Engineer: How does a nanobody grip a surface that mixes greasy side chains with charges and exposed backbone, where burying a polar group costs it its water? The target is a discoidin domain-containing protein from Cohaesibacter, possibly just one domain of it.

Target sequence: MRLFPSSLPHIWNASRPLACLIPLLGFTMSAEAGNCDRIHYGTELVDDVTYCASSILPNSRVATYRPGNLEGWGLSKAHRAWCEGAYGSGEGEWVAMQVRPGTRIRKIMFLNGYQKSNKSYRENARARDITIETDQGARFSHRLDDRPGVQEVYLGGWHDVQTLRVYIETIYPGSRYDDLCLSGMALDFEDLRDFEYQQQ

Starting nanobody: EVQLQESGGGLVQAGGSLRLSCAASGSISEILNMGWYRQAPGKQREVVAVILWFGLTDYVDSVKGRFTISRDNAKNTVYLQMNSLKPEDTAVYYCNVVIWDDEVYEEWGKGTLVTVSS

Analyst: Every structure and binding outcome here comes from prediction, and none is measured. Numbering is sequential along each chain, not by an antibody scheme. Initially, the binder's CDR1 lies near target W73 and V150, CDR2 near target Y41, M109 and F189, and CDR3 near target K77 and N118. Each variant is built on the incumbent, the best design so far, and compared with it.

Engineer: What does L56I do in CDR2?

Analyst: It is predicted to bind much worse. Leucine touches target Y41 and F189, whereas isoleucine trades Y41 for V46, and binder W53 loses target M185. Both side chains are similarly greasy, so shape probably matters.

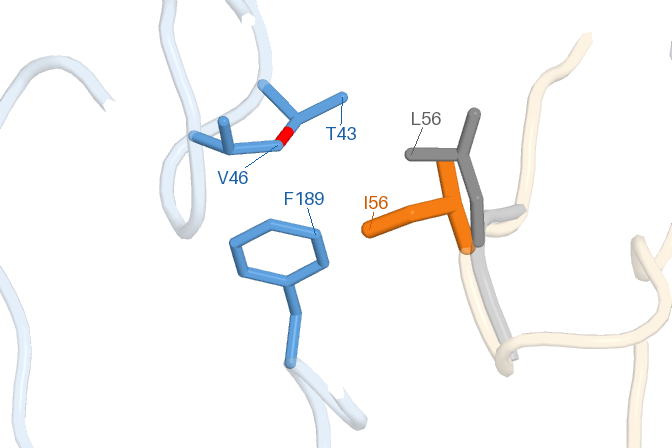
L56I near target V46 and F189, with the old binder overlaid on the new pose, the old side chain gray, the new orange and target residues blue. Here and below, any dashes link polar atoms that lie close in one sampled model; a bond that most other predictions lack is treated as absent in the text.

Engineer: And W53T, in the same loop?

Analyst: That scores far below the incumbent. Tryptophan hydrogen-bonds to the backbone of target E71 and nestles against M109, F110, L111, V150 and G184 through A186. The threonine variant cannot be placed reliably, but so small a residue presumably leaves that hydrophobic patch uncovered.

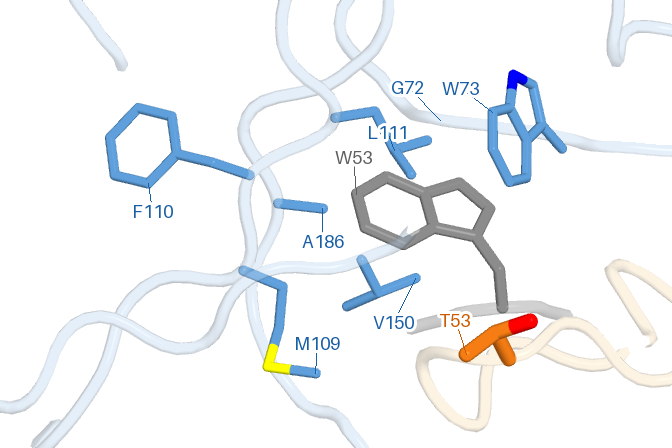
W53T beside target M109, F110, L111 and V150.

Engineer: How about W53Y, with V104T in CDR3?

Analyst: The pair is predicted to be strongly deleterious. Tyrosine reaches only target G72, L111 and V150, without the E71 bond. Residue 104 keeps target H79 but loses W73. The smaller ring is a plausible cause, though neither mutation is isolated.

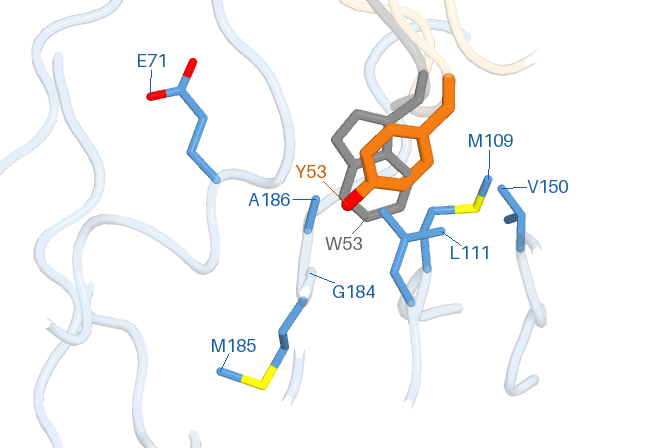
W53Y with target E71, L111 and V150.

Engineer: What happens with L56F?

Analyst: It is predicted to bind better and becomes the incumbent. Phenylalanine retains target Y41 and F189 and adds T43, although binder N33 loses a hydrogen bond to target W73. A flat ring probably suits the aromatic neighbours.

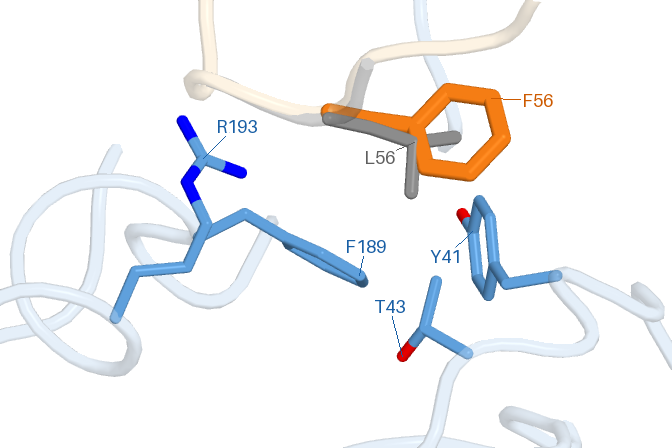
L56F among target Y41, T43 and F189.

Engineer: With F56 in place, what about W53I?

Analyst: Predicted binding is much worse. Isoleucine touches only target V150, giving up the rest of the patch and the E71 bond. Binder F54 picks up target M109 and L111 but leaves Y41 and F189. Hydrophobicity alone seems insufficient at 53.

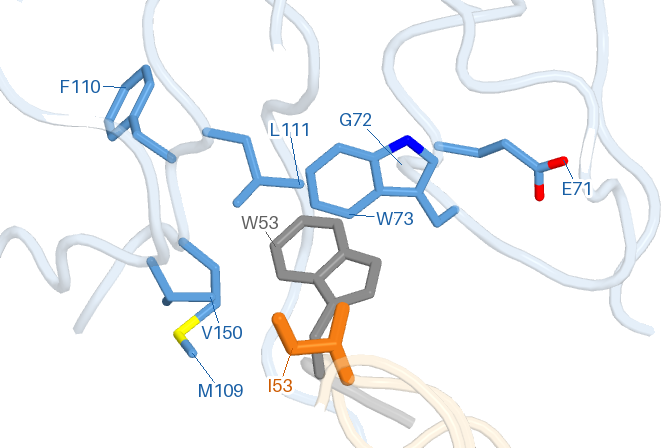
W53I near target E71, M109, L111 and V150.

Engineer: And D58L, also in CDR2?

Analyst: This scores above the incumbent and is carried forward. Aspartate has no stable partner, while leucine rests against target Y41, plausibly giving that ring a better nonpolar neighbour. The backbone of binder T57 also gains a hydrogen bond to target E190, while binder F54 exchanges target Y41 and E71 for M109.

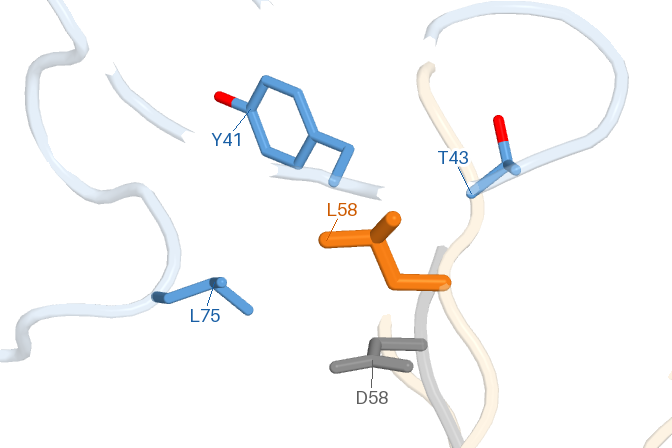
D58L with target Y41, T43 and L75.

Engineer: How does F56K fare?

Analyst: It is predicted to bind worse. Lysine keeps target Y41 and F189 but drops V46 and E190. The binder moves, and its T57 loses its hydrogen bonds to target E190. A flexible, charged chain apparently supports this region less well than a ring.

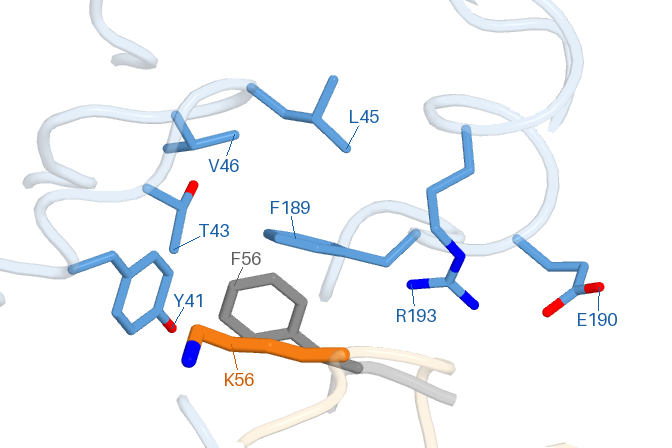
F56K beside target Y41, V46, F189 and E190.

Engineer: What about F56E, with L32V in CDR1?

Analyst: Together they score far below the incumbent. Glutamate gains a hydrogen bond to target T43 and a salt bridge to R193, but loses Y41 and E190. Residue 32 goes from grazing target V150 to touching W73. The new polar bonds may not repay the cost of stripping water from a charge, though valine could share the blame.

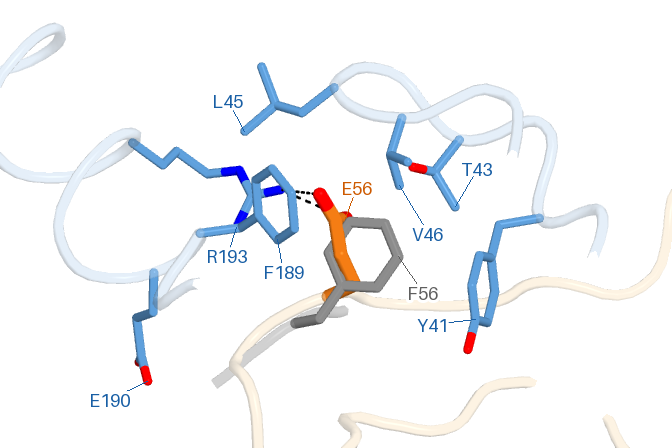
F56E near target Y41, T43 and R193.

Engineer: And N33M in CDR1, with W53V?

Analyst: That variant is predicted to bind much worse. Methionine loses asparagine's contact with target W73. Valine touches W73 instead of the hydrophobic patch, and the binder repositions. This fits the other replacements at 53 without separating the two mutations.

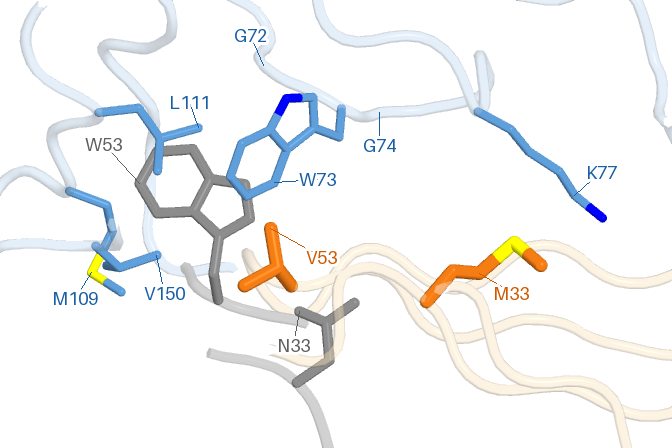
W53V and N33M with target W73, M109, L111 and V150.

Engineer: What comes of I31M in CDR1, with V104T?

Analyst: The combination is predicted to be beneficial, and both mutations join the incumbent. Residue 31 has no lasting target contact before or after. Threonine keeps valine's backbone bond to target K116, trades H79 for L75, and adds a hydrogen bond to the Q115 backbone. A small hydroxyl-bearing residue may suit that exposed backbone, but an indirect contribution from M31 remains possible.

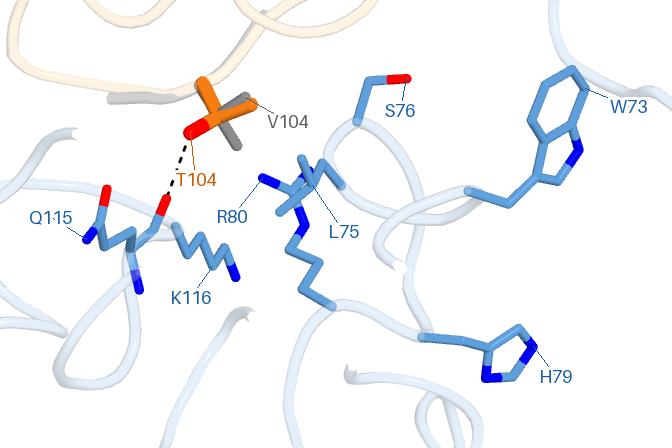
V104T beside target L75, H79, Q115 and K116.

Engineer: How about F56I, with D102H in CDR3?

Analyst: It scores below the incumbent. Isoleucine merely brushes target V46 and E190, losing Y41 and F189. Histidine preserves the backbone pairing with target N118 but replaces aspartate's additional hydrogen bond with packing. Either loss could matter.

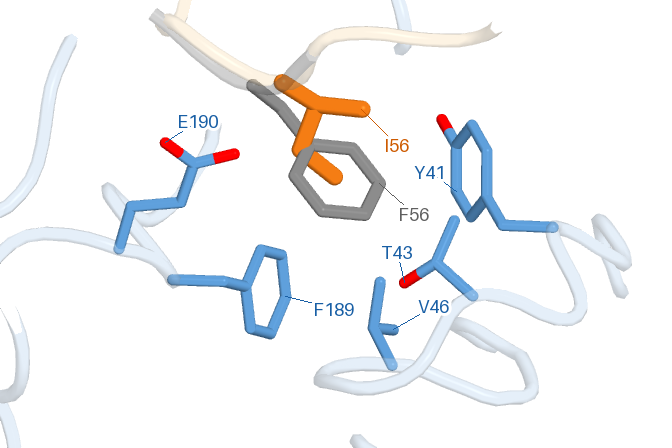
F56I near target Y41, V46, F189 and E190.

Engineer: And E30S in CDR1, with W100R in CDR3?

Analyst: These are predicted to be deleterious together. Serine loses glutamate's packing and hydrogen bond at target V150, probably for lack of reach. Arginine keeps target S117 and P148 and hydrogen-bonds to N118, but lacks tryptophan's contact with Q115. Their separate costs are unknown.

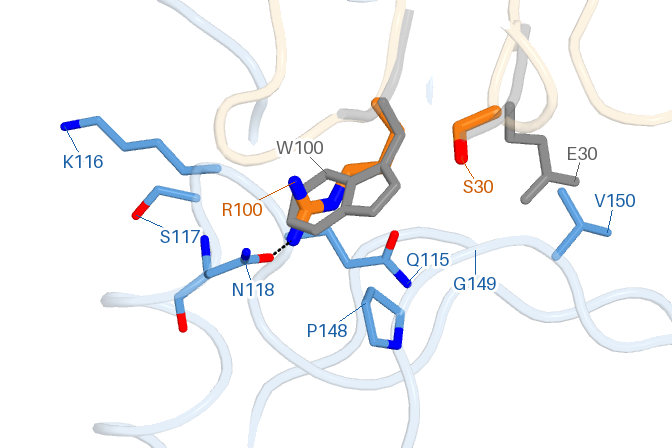
W100R and E30S with target Q115, N118, P148 and V150.

Engineer: What do F54N and F56I do in CDR2?

Analyst: Modelled binding becomes much worse. F54 lies against target E71, M109, A186 and F189, whereas asparagine offers only a backbone bond to F189. Isoleucine keeps target Y41, V46 and F189 but loses E190, and the binder shifts. Removing both rings probably sacrifices too much nonpolar surface.

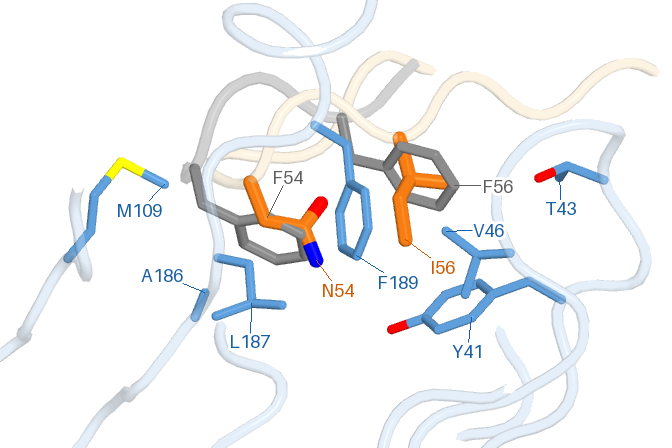
F54N and F56I among target Y41, M109, A186 and F189.

Engineer: What about T57S with T104Y?

Analyst: The variant is predicted to bind worse. Serine keeps the backbone bond to target E190 but loses threonine's other hydrogen bond and packing there. Tyrosine leans on target R80 and Q115, without the bonds to Q115 and K116. Each threonine may offer a useful fit, though the pair cannot show which matters more.

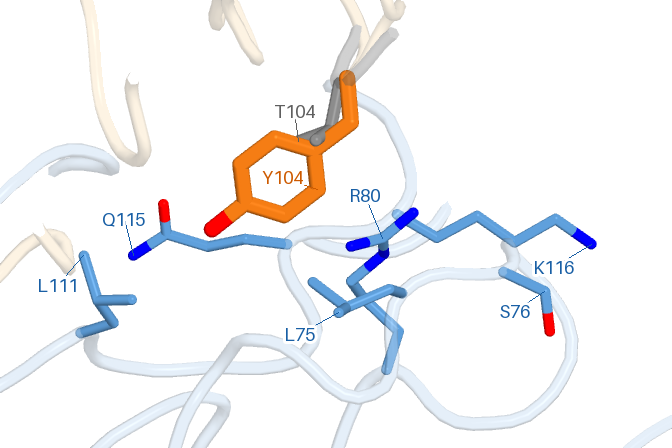
T104Y beside target R80, Q115 and K116.

Engineer: And F56I by itself?

Analyst: It scores far below the incumbent. Isoleucine holds target V46 and F189 but loses Y41 and E190, and CDR1 contacts rearrange as the binder moves. As with L56I, branching near the backbone seems to fit poorly. The contacts do not explain the milder drop when D102H accompanies it.

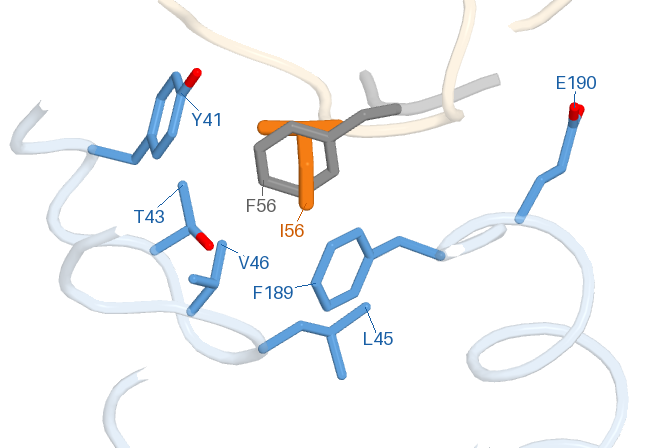
F56I with target Y41, V46, F189 and E190.

Engineer: How does F54I do with Y105T in CDR3?

Analyst: The pair is predicted to be strongly deleterious. Isoleucine retains target M109 and A186 but loses E71 and F189, and the binder sits differently. Residue 105 loses only a faint touch on target S76. That points toward 54, although tyrosine could also support its own loop.

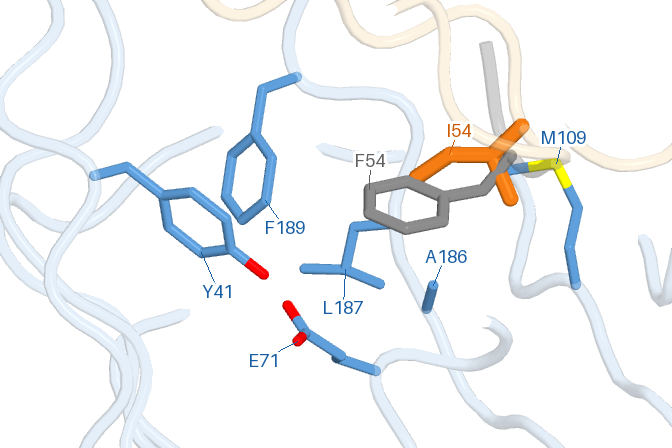
F54I near target E71, M109, A186 and F189.

Engineer: What about E106G in CDR3?

Analyst: It is predicted to bind much worse. Glutamate forms a salt bridge with target K77, while glycine has no persistent contact, and the binding geometry changes. Both the missing charge and a floppier backbone could contribute.

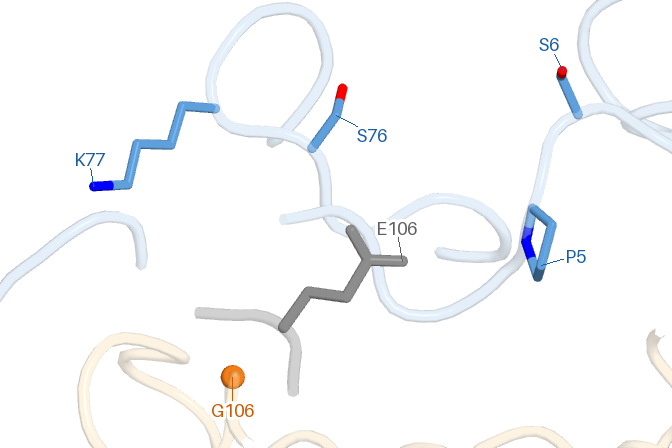
E106G beside target S76 and K77.

Engineer: Which design is best overall?

Analyst: The one carrying I31M, L56F, D58L and V104T. It is predicted to bind far better than the start, with a confidently modelled interface.

Final nanobody: EVQLQESGGGLVQAGGSLRLSCAASGSISEMLNMGWYRQAPGKQREVVAVILWFGFTLYVDSVKGRFTISRDNAKNTVYLQMNSLKPEDTAVYYCNVVIWDDETYEEWGKGTLVTVSS

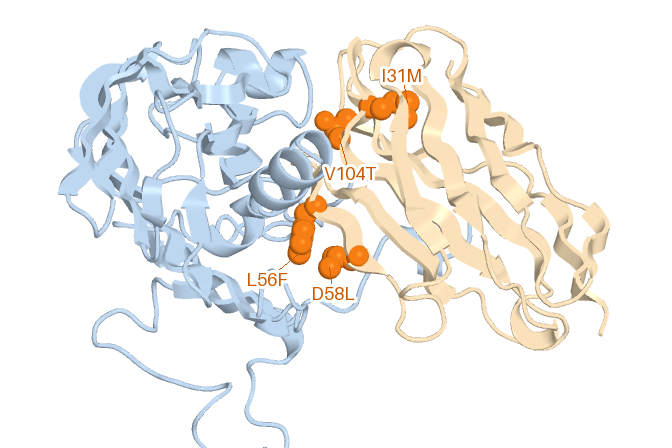
The final complex, with the target pale blue, the binder pale orange and side chains that differ from the start as orange spheres.

Engineer: So what does this target want from a binder?

Analyst: The predictions favor an aromatic core in CDR2. Binder W53 covers the target patch around M109, L111 and V150 while bonding to the E71 backbone. Binder F54 meets target A186 and F189, and binder F56 spans target Y41 and F189. Leucine is preferred to aspartate at 58, beside target Y41.

Around that core, they favor well-placed polar groups, most clearly binder E106 opposite target K77. Paired mutations give less certain support to F54, to threonines at 57 and 104 that bond to target E190 and Q115, and to the reach of binder E30 and W100. They argue against shrinking W53, putting isoleucine or a charge at 56, and replacing E106 with glycine. Neither greasiness nor an extra salt bridge appears sufficient without a side chain shaped for the site.